# A minibinder against serine acetyltransferase

The target was a bacterial serine acetyltransferase, an enzyme of cysteine biosynthesis. Its site was a largely helical surface where aromatic and aliphatic side chains lay among positively charged ones.

Target sequence: MKVLHRVAFNRKKRFYFWWRIANYLYKSPSSRQQRIAKIIGVNLARKYGADISIAAHIGTGMKINHYVGIVIRAECVIGDNVNIRQNTTIGRKKSTPDIGYITIGNNVDIGANSCILGDIVIGDNVTIGAMSFINKDIPANALVYSQKTTQIVIKNIESTNQH

Starting binder, 77 residues: DSEEEDKELLKKIQKLYRKADKKSKNIKDPKGSREKKRRKKNGQYILEMAKEFIEDGDDEDKEEIYSALKIIDAALS

Predicted complex (target, then binder):
């Protein structure tokens, strides 16, 4: 039990280890280091199904339990101890022409299938619920969630054959 | 002795990190002092994660460290 738990834990950390190496090399002015960093980045994206830009700034202690479908753009500045779940996009609108940043503070928890877009600031200790669309600044210590109502309509299978 | 091998692996990683850091210092830019501090912090974090893999990891985790050594060395040549 402990051995299997440690192996699963270390496999999750391997992405972050290699991402950190690529980020370190990419931020060098050496073109050779930048080329090797890009190769690592392509391999990480292929292996994990996650496009976490090696140009982004990400603090320590990031947690990712499921990497598939995570997209983090180069312009992101992300603090310490951020938890990001699968199928989550942090990026700018494609048509934004100028310099801009997405800033995310420390101790932020981002639920699955969330989309965070635009030149915005998300404060410290924010919790973002699953399936959230965020395009506004969020003050520190906020809980953000989308209220959604399930619609259930029972199909009338018996009547379809009469028409 | 696997403990001695672990110590030697840690030393190799630290040596390559110092070599990478020194090459970056030859690129002067006064506006880059904040980026220099972030890069140093990032390098220290890489060493901490490598130590965890060596001390607590399995053979596959140690193989990742050897692969990282080769790739970093190639990047610095």
């Amino acid at each position: 039990m402990k051995v299997l738990h440690r192996v699963a834990f270390n496999r999750k950390k391997r992405f972050y280890f290699w991402w950190r190496i690529a980020n370190y090399l990419y931020k060098s002015p050496s073109s050779r280091q930048q080329r090797i960093a890009k190769i690592i980045g392509v391999n990480l994206a292929r292996k994990y199904g996650a496009d976490i830009s090696i140009a982004a700034h990400i603090g320590t202690g990031m947690k990712i339990n499921h990497y598939v479908g995570i997209v983090i753009r180069a312009e992101c500045v992300i603090g310490d101890n951020v938890n990001i779940r699968q199928n989550t996009t942090i990026g700018r609108k494609k048509s934004t022409p100028d310099i801009g940043y997405i800033t995310i503070g420390n101790n932020v928890d981002i639920g699955a299938n969330s989309c965070i877009l635009g030149d915005i600031v998300i404060g410290d200790n924010v919790t973002i619920g699953a399936m959230s669309f965020i395009n506004k600044d969020i003050p520190a210590n906020a809980l953000v969630y989308s209220q959604k109502t399930t619609q259930i309509v029972i199909k009338n299978i018996e009547s379809t054959n009469q028409h | 002795d696997s403990e001695e091998e672990d110590k030697e692996l840690l030393k190799k990683i630290q040596k390559l990190y110092r070599k990478a850091d020194k090459k970056s210092k030859n690129i002067k830019d006064p506006k880059g002092s904040r980026e220099k501090k972030r890069r140093k912090k990032n390098g220290q974090y890489i060493l901490e994660m490598a130590k965890e893999f060596i001390e607590d990891g399995d053979d596959e985790d140690k193989e990742e460290i050897y692969s990282a050594l080769k790739i970093i060395d190639a990047a610095l040549s």

The binder's second and third helices covered the target's Phe17, Trp18, Ile21 and Tyr24, with target Lys13, Arg14, Arg20 and the loop around Thr60 alongside. All structures were computed, and each outcome came from comparing predicted interfaces rather than from measurement. Each mutant made one change to the best binder so far, called the baseline.

## The central patch and its flanks

The first mutant changed isoleucine 46 to methionine in helix 2, where the isoleucine rested against target Arg20, Ile21 and Tyr24. With this change, engagement was predicted to be impaired. Methionine kept only Ile21, suggesting that a flexible, unbranched chain filled the space less well.

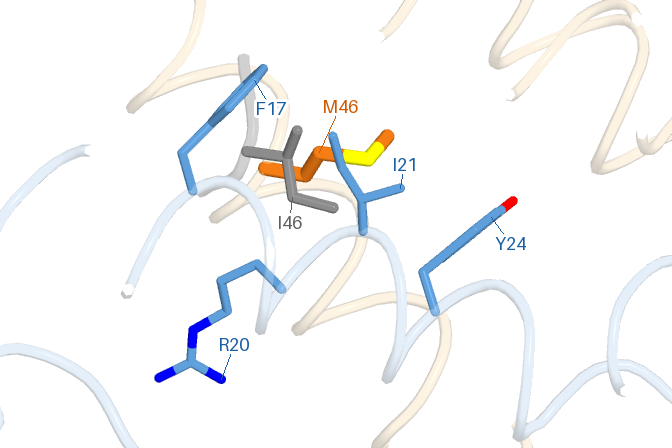
Isoleucine 46 (gray) to methionine (orange), with target Phe17, Arg20, Ile21 and Tyr24 in blue. These views use one predicted model apiece and draw its polar contacts as dashes; the text goes by what most predictions agree on, which may be fewer bonds.

In helix 3, aspartate 61 to glutamate lengthened a residue that hydrogen-bonded to target Asn10 and formed a salt bridge with Arg14. This mutant performed worse than the baseline in the predictions. Glutamate held Asn10, but both it and binder Asp58 lost their pairing with Arg14. The longer acid may have fitted awkwardly, though the contacts did not settle the cause.

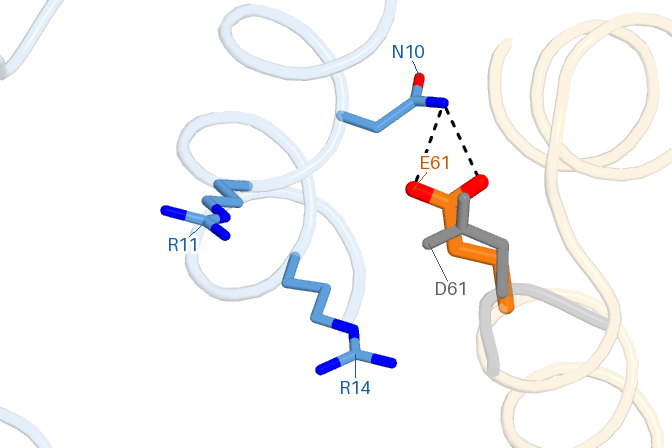
Aspartate 61 to glutamate, with target Asn10, Arg11 and Arg14.

Glycine 43 to leucine added a side chain where helix 2 only grazed target Tyr24. This binder was expected to bind more avidly than the baseline, and replaced it. Leucine lay against Tyr24, probably covering ring surface that glycine could not, and binder Arg39 gained a hydrogen bond to the backbone of target Lys27.

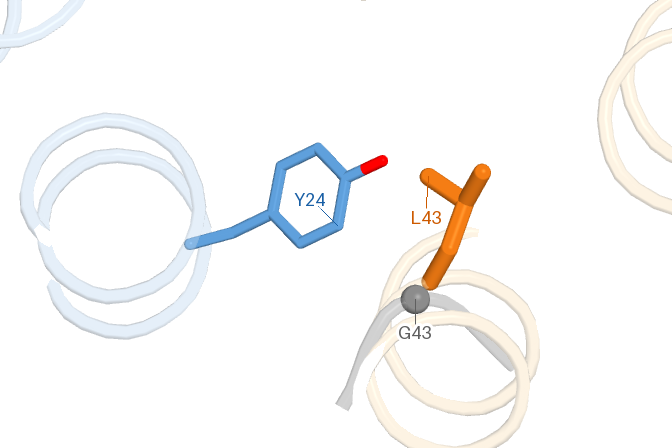
Glycine 43 to leucine, beside target Tyr24.

## The loop between helices 2 and 3

Aspartate 56 to lysine reversed the charge of a residue that had a salt bridge with target Lys13 and a backbone hydrogen bond to Arg6. Taken alone, the change was predicted to loosen binding. Lysine found no lasting partner, and was plausibly repelled by this positive stretch of the target.

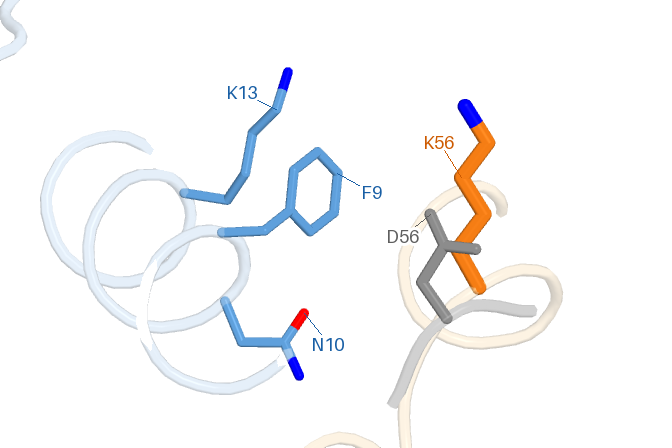
Aspartate 56 to lysine, with target Phe9, Asn10 and Lys13.

Aspartate 56 to glutamate kept the negative charge facing the same partners. With glutamate there, modelled engagement was preserved. It only brushed target Arg6, Phe9 and Lys13, so avoiding a positive charge seemed to matter more than keeping the aspartate's exact contacts. As with every tie, the baseline stayed as it was.

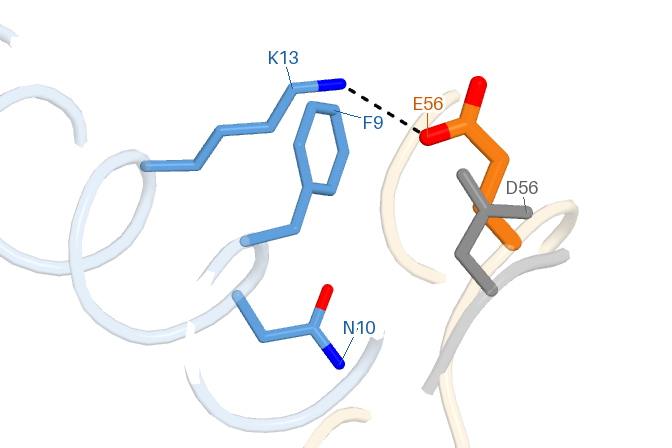
Aspartate 56 to glutamate, with target Phe9, Asn10 and Lys13.

## Along the target's aromatic helix

Isoleucine 46 to lysine put a charge on a residue nestled among target Phe17, Arg20, Ile21 and Tyr24. In the computed comparison, it performed far worse than the baseline. No reliable bound arrangement emerged, leaving no contacts to interpret. Burying a positive charge among nonpolar groups and beside an arginine was the likely cost.

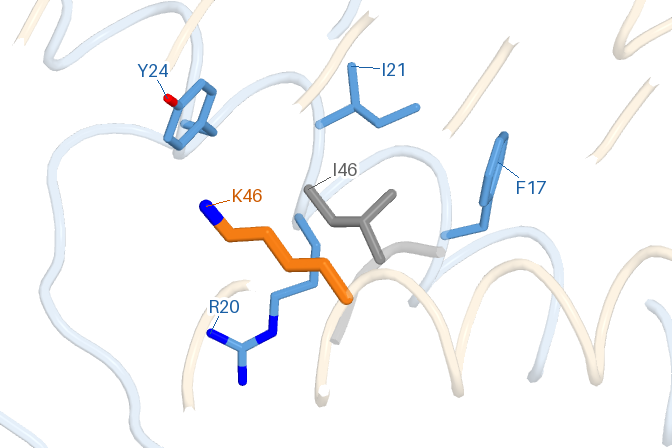
Isoleucine 46 to lysine, with target Phe17, Arg20, Ile21 and Tyr24.

One turn earlier in helix 2, asparagine 42 to valine replaced a polar residue lying against target Arg20 and Tyr24. This binder was expected to bind far less avidly than the baseline. Valine kept only Tyr24, and binder Tyr45 lost its hydrogen bond to the backbone of target Gly61. A branched, nonpolar group probably suited the surroundings of Arg20 poorly.

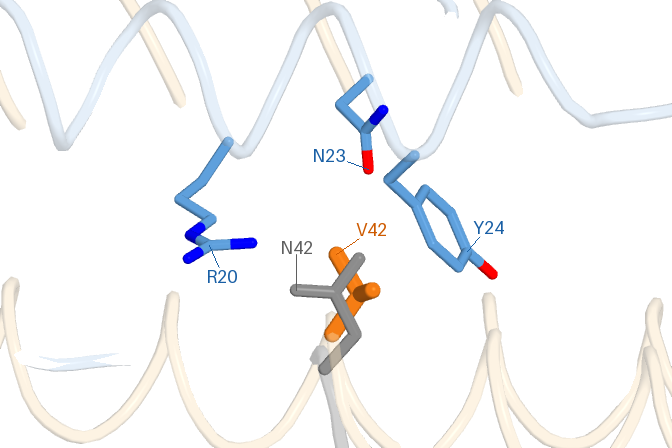
Asparagine 42 to valine, with target Arg20, Asn23 and Tyr24.

Phenylalanine 53 to leucine removed a helix 2 ring that touched target Lys13, Arg14 and Phe17. On its own, the change was predicted to tighten binding, and it joined Leu43 in the baseline. Leucine retained Lys13 and Phe17 but gained nothing, so the contacts did not explain the improvement. Perhaps the smaller side chain seated more easily.

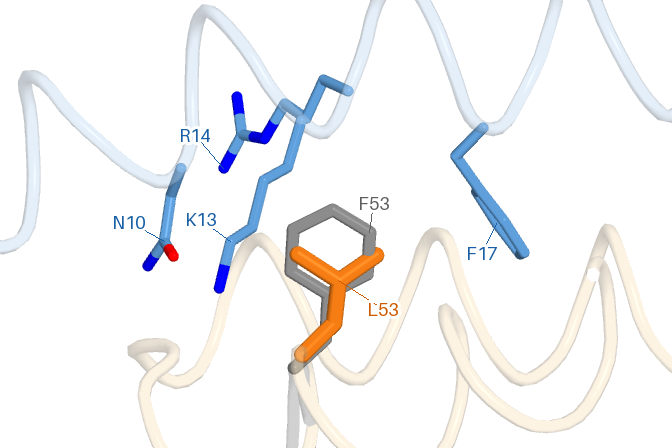
Phenylalanine 53 to leucine, with target Asn10, Lys13, Arg14 and Phe17.

Asparagine 42 to serine shortened a residue that now hydrogen-bonded to target Arg20 and Asn23. When the binder took on serine, predicted engagement held steady. Serine scarcely reached target Tyr24, suggesting that those hydrogen bonds were dispensable.

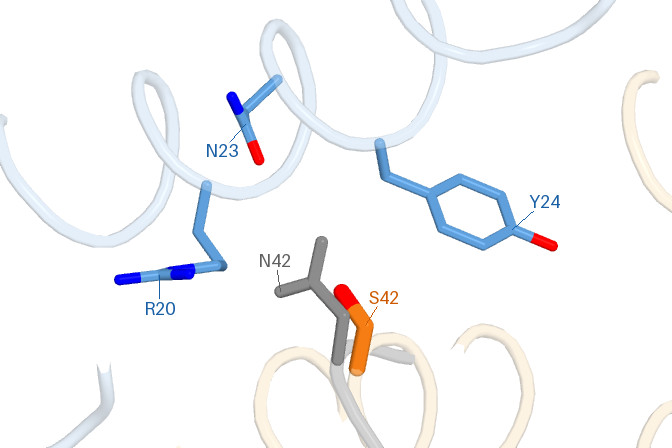
Asparagine 42 to serine, with target Arg20, Asn23 and Tyr24.

Alanine 68 to serine added a hydroxyl where helix 3 pressed against target Phe17 and Trp18. The mutant's modelled performance was far worse than the baseline's. Serine still touched both rings, while contacts shifted elsewhere, and binder Glu64 lost its salt bridge with target Arg14. The hydroxyl probably gave up water without finding a hydrogen-bond partner in return.

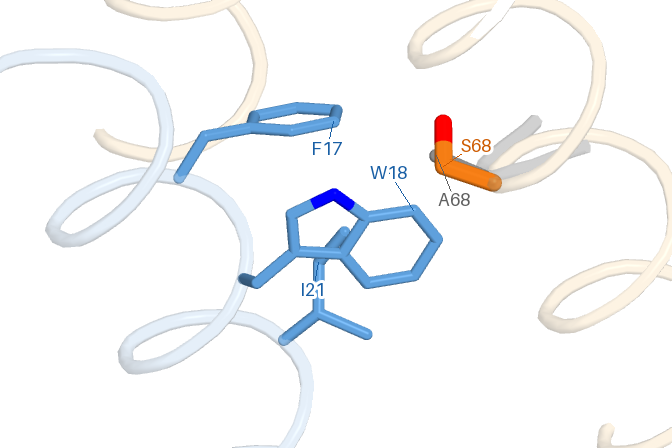
Alanine 68 to serine, with target Phe17, Trp18 and Ile21.

Asparagine 42 to phenylalanine exchanged the amide bonded to target Arg20 and Asn23 for a large ring. This binder was expected to bind much less avidly than the baseline. The ring settled on target Ile21 and Tyr24, while binder Leu43 lost Tyr24 and binder Arg39 lost its hydrogen bonds to the target's backbone. The new packing apparently displaced more useful contacts.

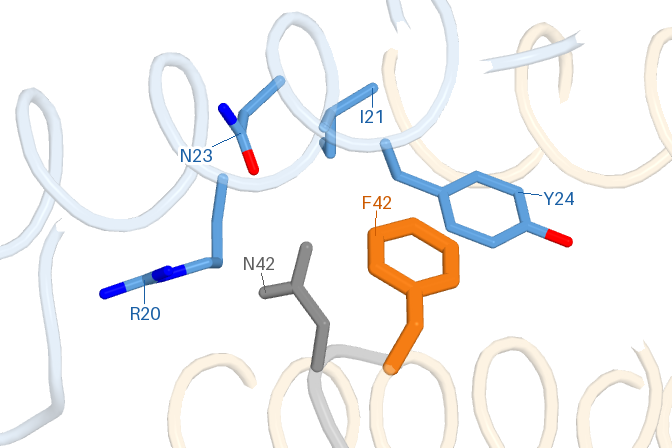
Asparagine 42 to phenylalanine, with target Arg20, Ile21, Asn23 and Tyr24.

## The start of helix 3 and the middle of helix 2

Glutamate 60 to aspartate shortened a helix 3 residue that by then only skimmed target Arg14. Taken alone, the mutant was predicted to bind about as tightly as the baseline. Aspartate made no persistent contact, and there had probably been little to lose.

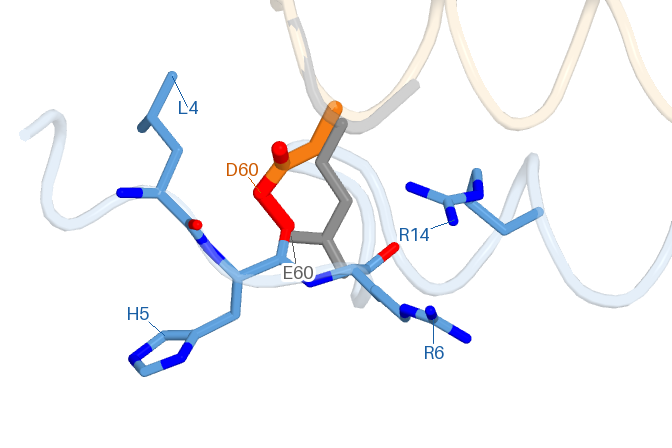
Glutamate 60 to aspartate, with target Leu4, His5, Arg6 and Arg14.

Isoleucine 46 to methionine came up again, now alongside Leu43 and Leu53, with the isoleucine touching target Phe17, Arg20, Ile21 and Tyr24. With this change, computed engagement was greatly impaired. Methionine again kept only Ile21, and binder Tyr45 lost its hold on target Tyr16 and Gly61. Isoleucine's shape appeared to matter as well as its hydrophobicity.

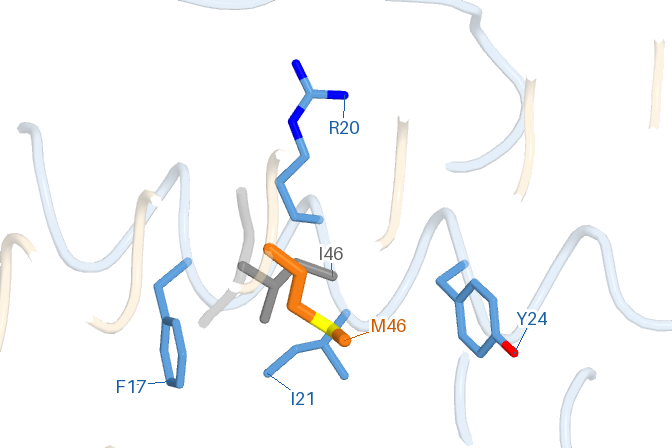
Isoleucine 46 to methionine, with target Phe17, Arg20, Ile21 and Tyr24.

Tyrosine 45 to glutamate replaced a helix 2 residue that lay against target Tyr16, Arg20 and Thr60 and hydrogen-bonded to the backbone of Gly61. The mutant performed better in the predictions and became the baseline. Glutamate kept all these partners, now forming a salt bridge with Arg20 and a hydrogen bond to Tyr16. Binder Lys41 also reached target Thr60 and paired with Asp80. Matching the arginine's charge while still holding the loop likely accounted for the gain.

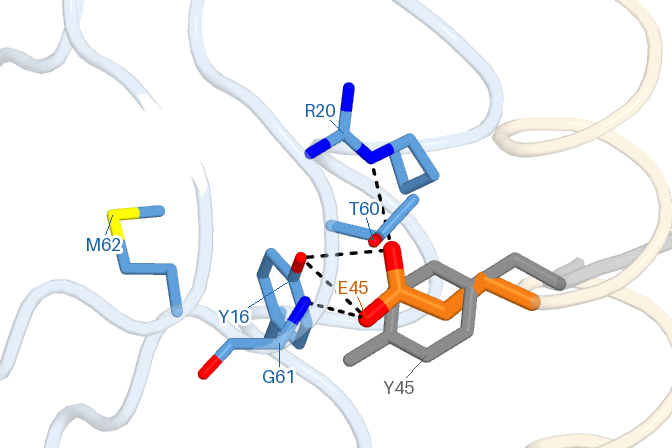
Tyrosine 45 to glutamate, with target Tyr16, Arg20, Thr60, Gly61 and Met62.

## The polar rim

Aspartate 61 to asparagine neutralized the residue that hydrogen-bonded to target Asn10 and paired with Arg14. This binder was expected to bind about as avidly as the baseline. Asparagine made only glancing contact with either, implying that the salt bridge contributed little overall.

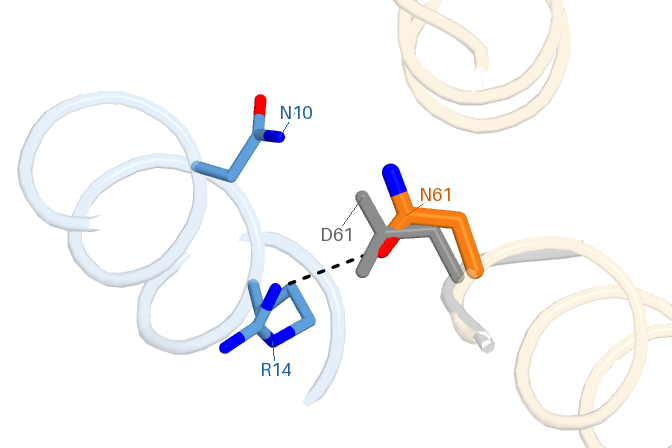
Aspartate 61 to asparagine, with target Asn10 and Arg14.

Asparagine 42 to glutamine extended an amide that now rested on target Arg20 and hydrogen-bonded to it. By itself, the change left predicted affinity about the same. Glutamine stayed against Arg20 without the hydrogen bond, consistent with a position that accepted polar side chains of different lengths.

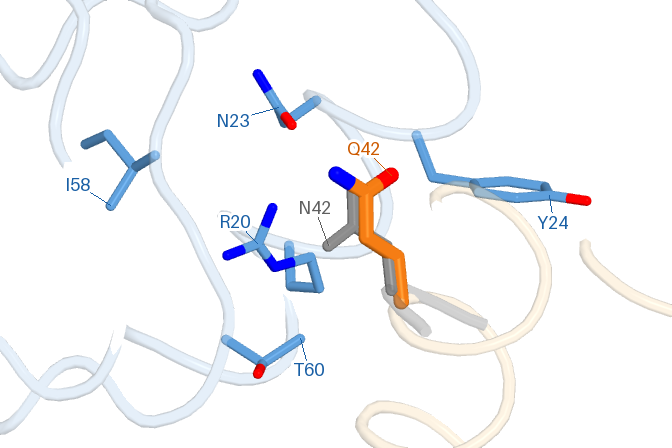
Asparagine 42 to glutamine, with target Arg20, Asn23, Tyr24, Ile58 and Thr60.

Glutamate 60 to glycine removed a side chain that no longer had a regular partner on the target. With glycine in place, modelled engagement was preserved. Glycine had no such partner either, so the position seemed to lie outside the working interface.

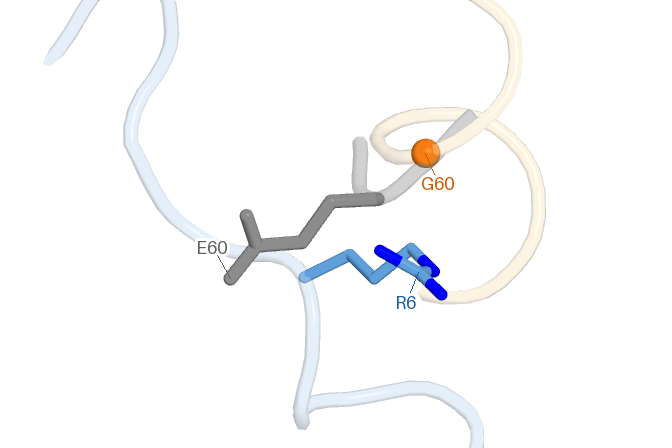
Glutamate 60 to glycine, with target Arg6.

Aspartate 61 to phenylalanine put a ring in place of the acid bonded to target Asn10 and Arg14. Its computed performance was on par with the baseline's. The ring leaned on target Arg14 and Phe17, perhaps making up for whatever the polar contacts had supplied.

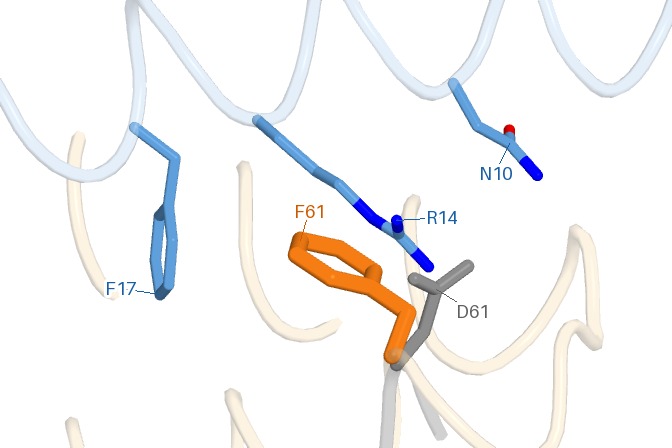
Aspartate 61 to phenylalanine, with target Asn10, Arg14 and Phe17.

Aspartate 61 to serine offered a small hydroxyl to the acid's partners, target Asn10 and Arg14. This binder was predicted to bind about as avidly as the baseline. Serine hydrogen-bonded to Arg14 alone, a further sign that the position did not require a charge.

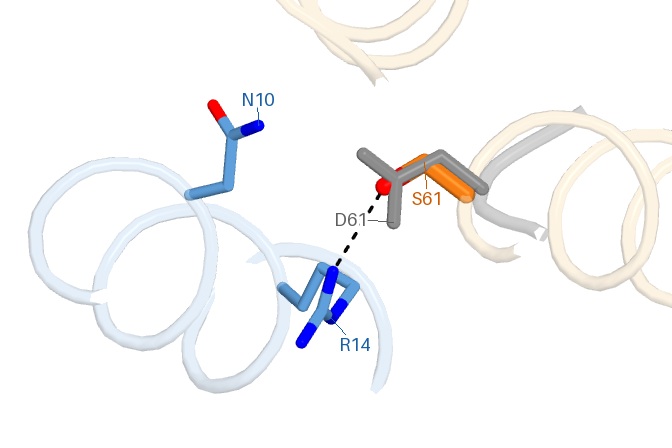
Aspartate 61 to serine, with target Asn10 and Arg14.

## The whole interface

The best design carried glycine 43 to leucine, tyrosine 45 to glutamate and phenylalanine 53 to leucine, all in helix 2. It ranked far above the starting binder, and its interface was predicted with confidence.

Final sequence: DSEEEDKELLKKIQKLYRKADKKSKNIKDPKGSREKKRRKKNLQEILEMAKELIEDGDDEDKEEIYSALKIIDAALS

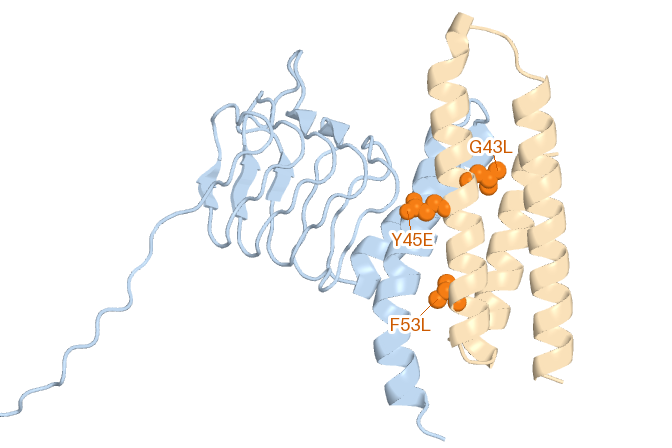
The final complex, with the target in pale blue, the binder in pale orange and the changed side chains as orange spheres.

The predictions favored a closely fitted nonpolar center. Binder Ile46 sat among target Phe17, Arg20, Ile21 and Tyr24, and the small Ala68 lay against target Phe17 and Trp18. On either side, Leu43 covered target Tyr24 and Leu53 met target Lys13 and Phe17. Around this center, they favored glutamate at binder position 45 to pair with target Arg20, a polar residue at 42, and an acid over lysine at 56. Binder positions 60 and 61 were more forgiving, although glutamate at 61 fared worse in the starting design. The choices to avoid were methionine or lysine at 46, a hydroxyl at 68, valine or phenylalanine at 42, and a positive charge at 56 facing the target's basic rim.